The surface this binder covers on the DUF3168 domain-containing protein runs from an N-terminal helix, across a short strand, to the loop that follows it. The binder, a minibinder of 72 residues, meets it with three strands of its own. All structures and outcomes here come from computer prediction, and none from an experiment.

Target sequence: MNASQIIYDKLAQFVDGKCYPLFIPKNTPNKPPYIVYQIISTEPDNSLYGITGHEWTNVQIDVYCQDYDDCLALSYQVVNELDRIKPSIYHGMQYVYDKESGLFRAIIEYGFWQTLSMN

Starting binder: GQSMREKYIAAREAVKDKLGIEVELSNSNFLKTKTGMRLYIFIEGEYWMVENAVDKNGYLNKKEVYKVLDQR

Folding the sequences together gives this model.
Amino acid sequence: MNASQIIYDKLAQFVDGKCYPLFIPKNTPNKPPYIVYQIISTEPDNSLYGITGHEWTNVQIDVYCQDYDDCLALSYQVVNELDRIKPSIYHGMQYVYDKESGLFRAIIEYGFWQTLSMN
Amino acid sequence: GQSMREKYIAAREAVKDKLGIEVELSNSNFLKTKTGMRLYIFIEGEYWMVENAVDKNGYLNKKEVYKVLDQR
Repeated sequence: MNASQIIYDKLAQFVDGKCYPLFIPKNTPNKPPYIVYQIISTEPDNSLYGITGHEWTNVQIDVYCQDYDDCLALSYQVVNELDRIKPSIYHGMQYVYDKESGLFRAIIEYGFWQTLSMN
Repeated sequence: GQSMREKYIAAREAVKDKLGIEVELSNSNFLKTKTGMRLYIFIEGEYWMVENAVDKNGYLNKKEVYKVLDQR
């Protein structure tokens, strides 16, 4: 299972399936709340004998809401759900008002451990 | 049913048939949902989503792909 699928499986429940990798699709006039996420980086776990097939995957999760309080509440739900991935690291969160979308935006950075997918 | 490779080849062909455009697709353009499988397509700098891109028999749902492409 790839990292994108793991994030979708965890978070789609909070936004009625409005959880998208990379960009909001053109053919979905999405009303908030919605989530857009992206893989920022991966950090491989290396041994004395080479790569192990295990890595830390770092993701950015953007939570968009019409209302500030809803954005806070949803962002906490997101963090709590991601914390169920073991092991994982919560790197931090930033709140902004996104003038382009006219929505409140929580920017969450999270890391989690995964084994590279076979097939 | 179709393999994942057969699915994205079929999707690429569907875009070519409808729009005359070559697009890059792979396994990474598919995402499993509770109701089926989503397909995400970049077409001329635009990001498009086919919600139910695979039918009940495990074949690429060309009708759903065409439906999305018709929205352009």

At the outset, the binder's first strand lies by the target's helix, with Leu31 near Tyr8 and the backbone of Lys32 hydrogen-bonded to Gln5. On its second strand, Arg38 bonds to the target's backbone at Gly17 and Cys19, while Tyr40 rests on Pro21 and Pro25. Its third strand, from Glu46 to Met49, follows the target's loop. Mutations always refer to the binder, and each mutant is made from, and compared with, the incumbent, the best design so far.

The first mutant carries M49Y and Q71T, and predicted binding is improved. Like the methionine, Tyr49 lies against the target's Tyr20 and Pro25 and keeps a backbone hydrogen bond to Asn27, but it leans on Asn27 in place of Thr28. Position 71, in the binder's second helix, gives up a marginal contact with Asn27. The ring may suit this partly nonpolar patch, though either mutation could be responsible. This mutant becomes the incumbent.

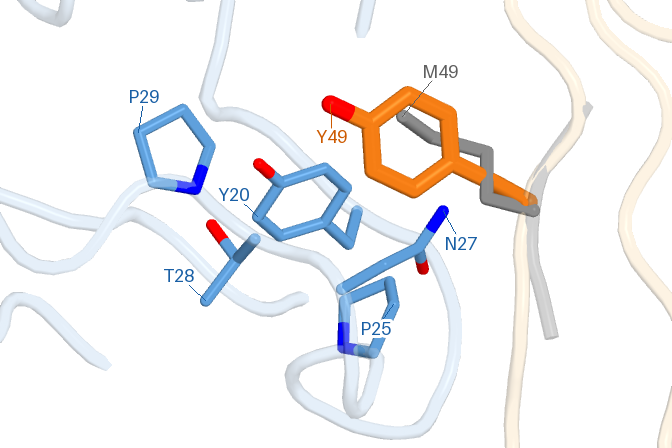
M49Y beside target Tyr20, Pro25, Asn27 and Thr28, with the old side chain gray, the new one orange and the target's residues blue. These views use one predicted model apiece and draw its polar contacts as dashes; the discussion ignores those that don't recur across predictions.

With L31F and K32M, predicted binding is sharply reduced. Leu31 fits against Gln5 and Tyr8 of the target's helix, next to the backbone bond from Lys32, whereas the mutant cannot be placed reliably on the target. A rigid phenyl ring may be too bulky here, although the loss of the lysine's charge could also matter.

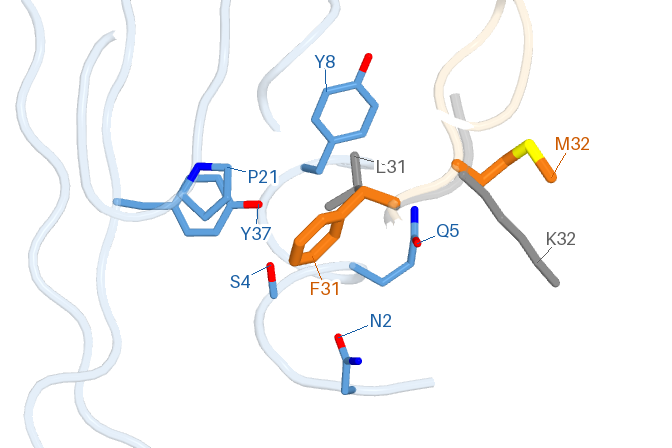
L31F and K32M, overlaid on the incumbent's pose, near target Ser4, Gln5 and Tyr8.

Pairing R38H with Y40L greatly reduces predicted binding. In the incumbent, Arg38 reaches the target's backbone at Gly17, and Tyr40 covers Tyr20 and Pro21. Histidine has less reach than arginine, and leucine lacks a flat aromatic face. Either shortfall might explain why no dependable arrangement of the complex emerges.

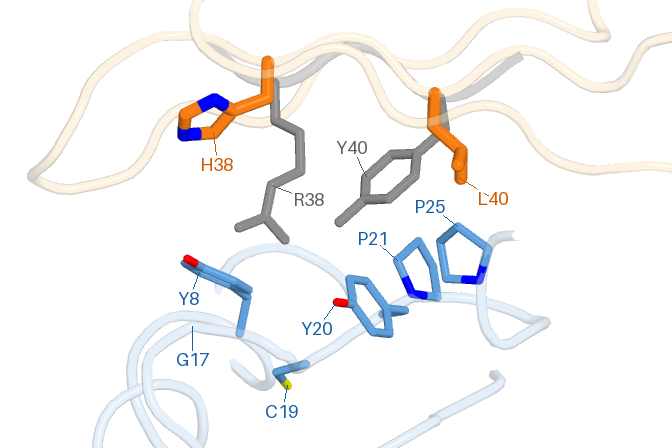
R38H and Y40L, overlaid on the incumbent's pose, near target Gly17, Tyr20 and Pro21.

Next come N27E and F42E, and predicted binding is reduced. The binder's own loop residue 27 has no lasting contact with the target before or after. Phe42, on the second strand, grazes the target's Phe23, and glutamate does not. A carboxylate is a poor partner for a phenyl ring, but so faint a contact explains the result only in part.

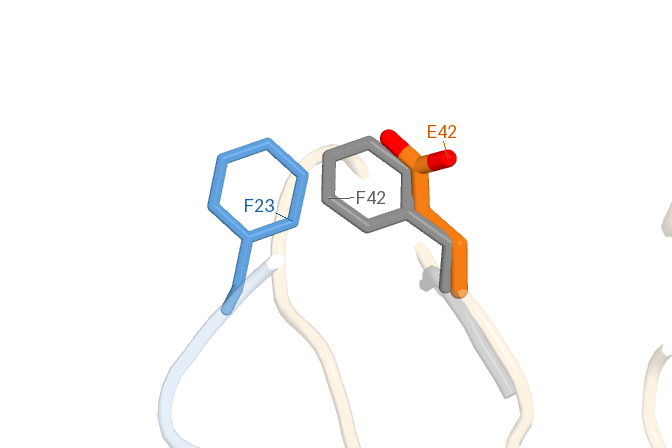
F42E beside target Phe23.

Predicted binding for K32Y with Y40K is much reduced. The model no longer settles on a position for the binder. The bond from residue 32 to the target's Gln5 uses the backbone, so it need not depend on lysine. The likelier cause is at position 40, where a flexible, charged chain replaces the ring lying on Tyr20 and Pro21.

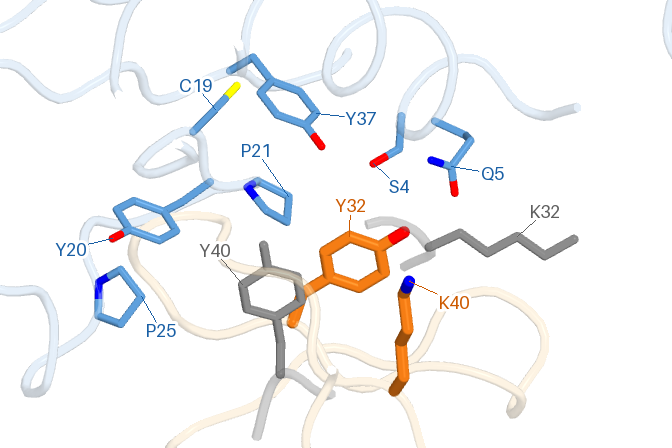
K32Y and Y40K, overlaid on the incumbent's pose, near target Gln5, Tyr20 and Pro21.

The combination of R38I and Y49F leaves predicted binding reduced. Isoleucine has no polar group with which to replace the arginine's bond to the target's Gly17, and it makes no lasting contact. Phe49 keeps Pro25 and Asn27, trading Tyr20 for Thr28. Since position 49 remains engaged, the lost hydrogen bond is the more plausible cost.

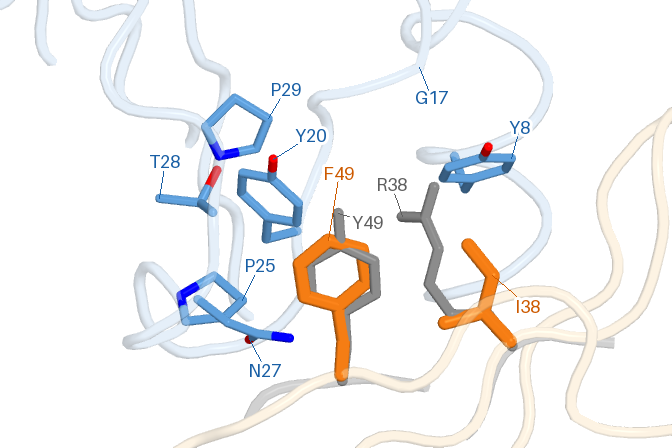
R38I and Y49F with target Gly17, Tyr20, Pro25, Asn27 and Thr28.

When Y40F is joined by E46Y, predicted binding is strongly reduced. The contacts offer little explanation: Phe40 retains the target's Tyr20 and Pro21 and adds Pro25, Tyr46 still touches Lys26, and the binder's Phe42 now meets Phe23. What disappears is a hydroxyl at position 40 and a negative charge near the target's lysine, and either may matter.

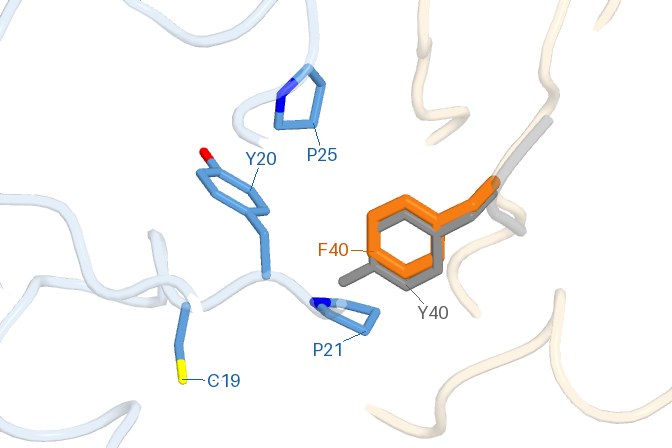
Y40F against target Tyr20, Pro21 and Pro25.

S26D and Y49M together leave predicted binding essentially unchanged. The binder's residue 26 sits in a loop and stays clear of the target. Met49 resumes its original contacts with the target's Tyr20, Pro25 and Thr28. Position 49 therefore seems not to need a ring, which cautions against crediting the earlier gain to tyrosine alone. The incumbent stays.

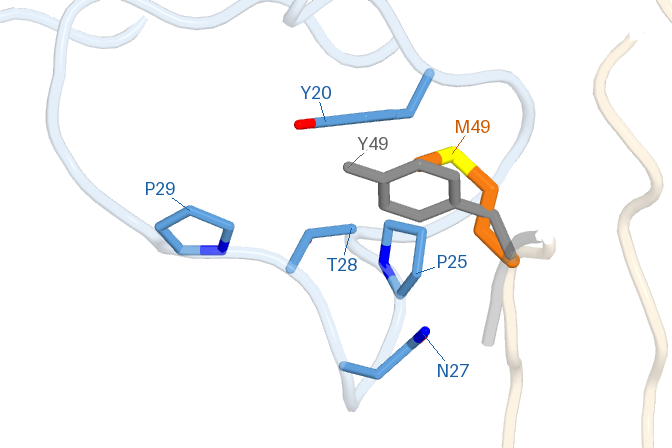
Y49M with target Tyr20, Pro25, Asn27 and Thr28.

For R38N with W48H, predicted binding is reduced by a wide margin. Asparagine is probably too short to bond to the target's Gly17 as arginine does, and histidine offers much less surface than the tryptophan that lies along Lys26 and Asn27. The mutant's placement is uncertain, so the two effects cannot be separated.

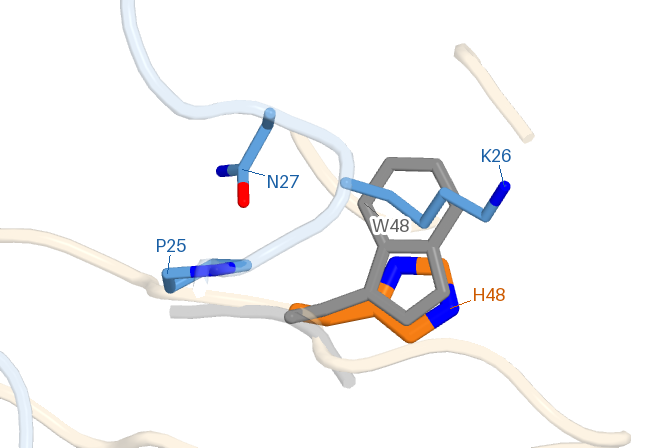
W48H, overlaid on the incumbent's pose, near target Pro25, Lys26 and Asn27.

With L31I and Y49L, predicted binding is improved. Ile31 keeps the target's Gln5 and Tyr8 and also reaches Ser4. Leu49 leaves Tyr20 and sits against Pro25 and Thr28, preserving the backbone bond to Asn27. Nearby, the binder's Tyr40 gains Pro25 and its Phe42 gains Phe23. Compact aliphatic side chains may let the sheet settle more closely, though neither mutation is tested alone. Both pass into the new incumbent.

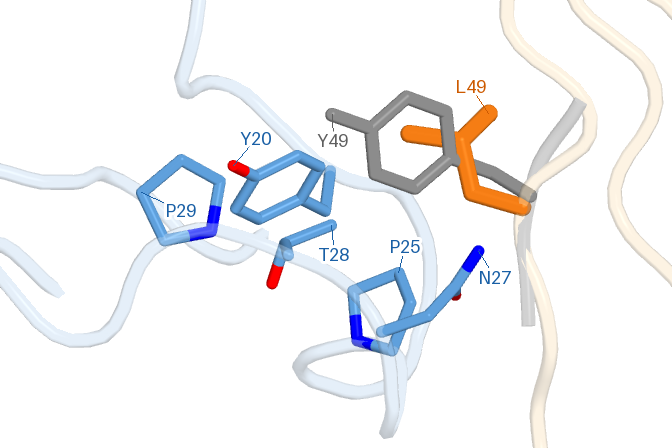
Y49L with target Tyr20, Pro25, Asn27 and Thr28.

Introducing Y40R and Y47F reduces predicted binding severely. No trustworthy complex is obtained. In the incumbent, Tyr40 spans the target's Tyr20, Pro21 and Pro25, while Tyr47 touches Pro21, Phe23 and Pro25 and hydrogen-bonds to the backbone of Pro21. The mutant loses that hydroxyl and puts a charge on a largely nonpolar patch.

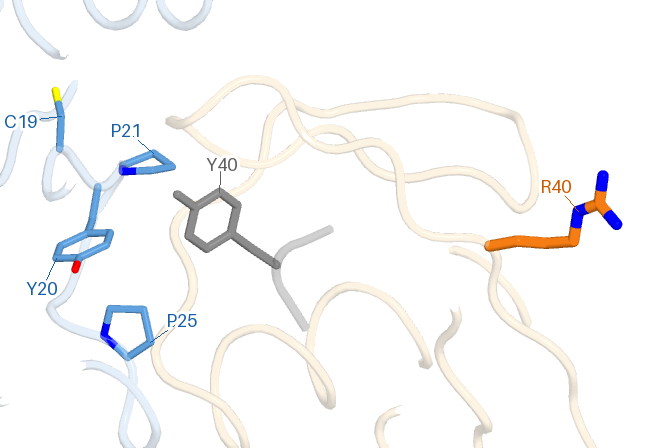
Y40R, overlaid on the incumbent's pose, near target Tyr20, Pro21 and Pro25.

When Y47F is paired instead with K32R, predicted binding is about the same. Arg32 maintains the backbone bond to the target's Gln5. Phe47 gives up the hydrogen bond to Pro21, but keeps the ring contacts and the backbone pairing with Lys26, and adds Leu22. This hydroxyl appears dispensable, which points to Y40R as the main problem in the preceding mutant. The incumbent is retained.

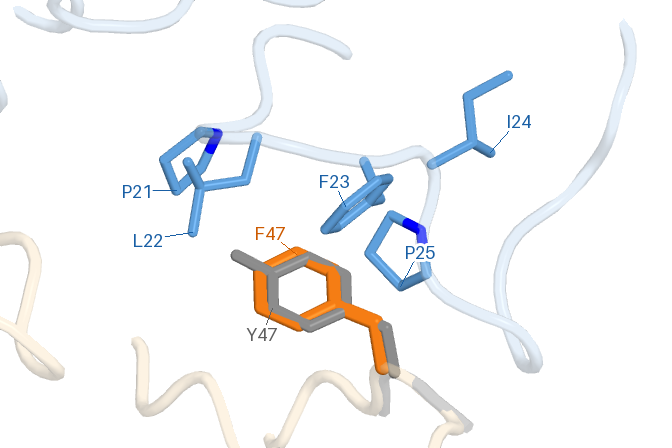
Y47F with target Pro21, Leu22, Phe23 and Pro25.

A mutant bearing I31W and E46Y has greatly reduced predicted binding. Its position on the target is unresolved. Tryptophan may overfill the space that isoleucine occupies against Ser4, Gln5 and Tyr8, as suspected for phenylalanine. However, E46Y again removes the acid beside Lys26 and has already appeared in one large loss, so the cause remains ambiguous.

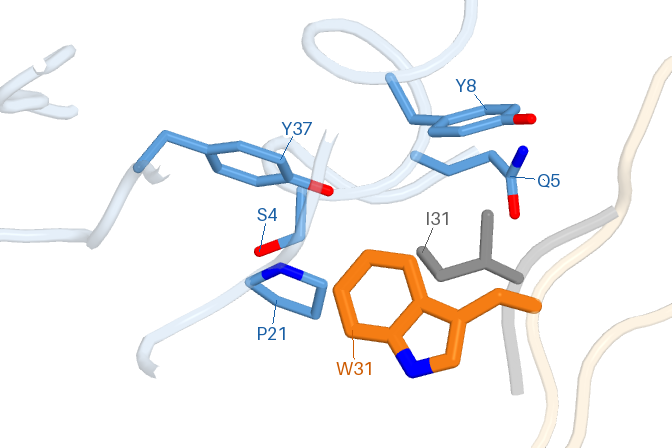
I31W beside target Ser4, Gln5 and Tyr8.

Y40F with F42L gives a steep reduction in predicted binding. Phe40 touches the same target residues as the tyrosine, but Leu42 no longer reaches Phe23, and a new contact between the binder's Tyr47 and Leu22 does not compensate. The lost ring contact may contribute. The recurrence of Y40F also suggests a role for that hydroxyl, one that the contacts do not reveal.

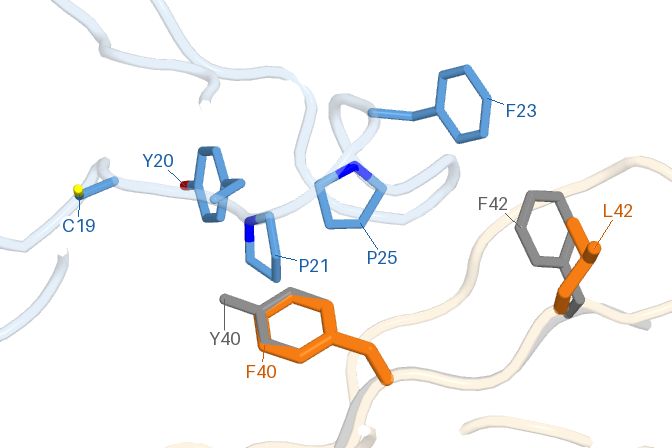
Y40F and F42L with target Tyr20, Pro21, Phe23 and Pro25.

Predicted binding is reduced for E46R with Y47L. Arg46 still lies against the target's Lys26, but now brings two positive charges together. Leu47 preserves the nonpolar contacts and the backbone pairing while losing the bond to Pro21. Because phenylalanine loses that bond without evident cost, charge repulsion or the missing ring is the likelier explanation.

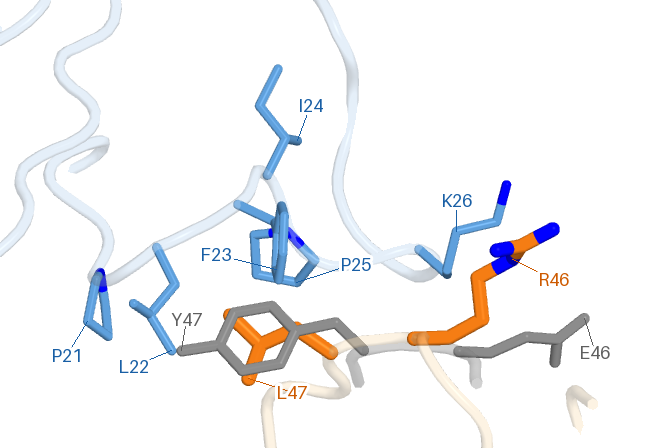
E46R and Y47L with target Pro21, Phe23, Pro25 and Lys26.

Combining Y40F with L49N leaves predicted binding heavily reduced. The model cannot locate the binder with any certainty. Asparagine puts a polar amide where leucine covers the target's Pro25 and Thr28, plausibly a poor exchange. Yet every mutant containing Y40F has fared badly, so position 49 need not be the cause.

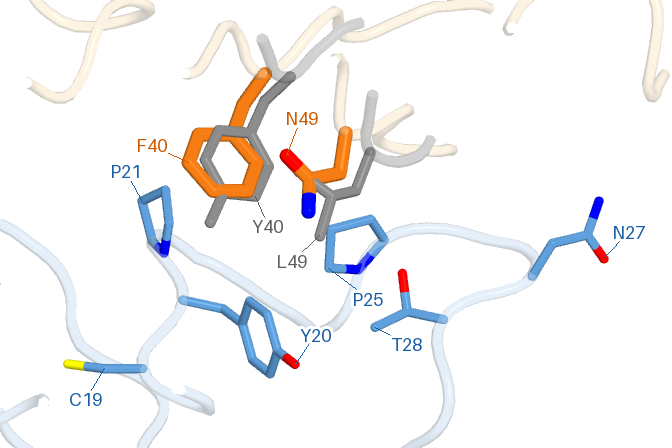
Y40F and L49N, overlaid on the incumbent's pose, near target Tyr20, Pro21, Pro25 and Thr28.

With I31H and R38W, predicted binding is again much reduced. No reliable binding geometry remains. Histidine brings a polar ring to the isoleucine's site on the target's helix, and tryptophan is ill shaped to reproduce the arginine's bond to Gly17. Both readings fit the earlier substitutions at these positions.

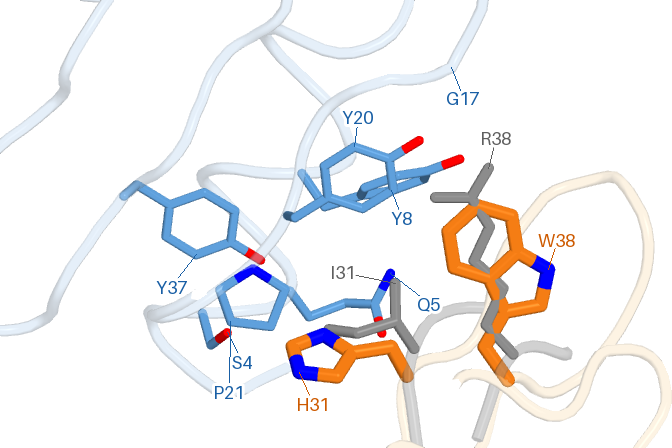
I31H and R38W, overlaid on the incumbent's pose, near target Gln5, Tyr8 and Gly17.

The best design overall is the incumbent that emerged from L31I and Y49L. It differs from the start by L31I, M49L and Q71T, its predicted binding is improved, and its interface is modelled with confidence.

Final binder: GQSMREKYIAAREAVKDKLGIEVELSNSNFIKTKTGMRLYIFIEGEYWLVENAVDKNGYLNKKEVYKVLDTR

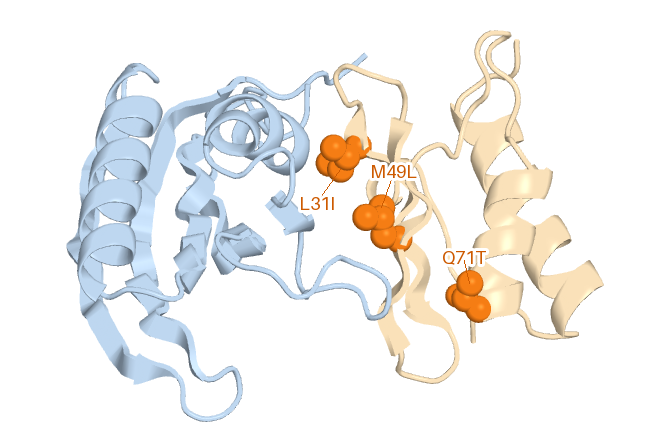
The final complex, with the target pale blue, the binder pale orange and the side chains that differ from the start as orange spheres.

Since the mutations came in pairs, preferences at single positions are inferences. Against the target's helix, the predictions favor a branched aliphatic residue at binder position 31, with the backbone of a lysine or arginine at 32 bonded to Gln5. Along the target's strand, they favor arginine at 38 to reach the backbone of Gly17, and tyrosine at 40 to cover Tyr20, Pro21 and Pro25.

At the target's loop, they favor phenylalanine at 42 against Phe23, tyrosine or phenylalanine at 47, and glutamate at 46 and tryptophan at 48 beside Lys26. Position 49 accepts several largely nonpolar side chains, with leucine in the best design. Backbone hydrogen bonds from 47 and 49 to Lys26 and Asn27 complete this edge. The changes to avoid, on these predictions, are rings at 31, loss of the acid at 46, a small polar residue at 49, and replacement of Arg38, Phe42 or Tyr40, the last even by phenylalanine.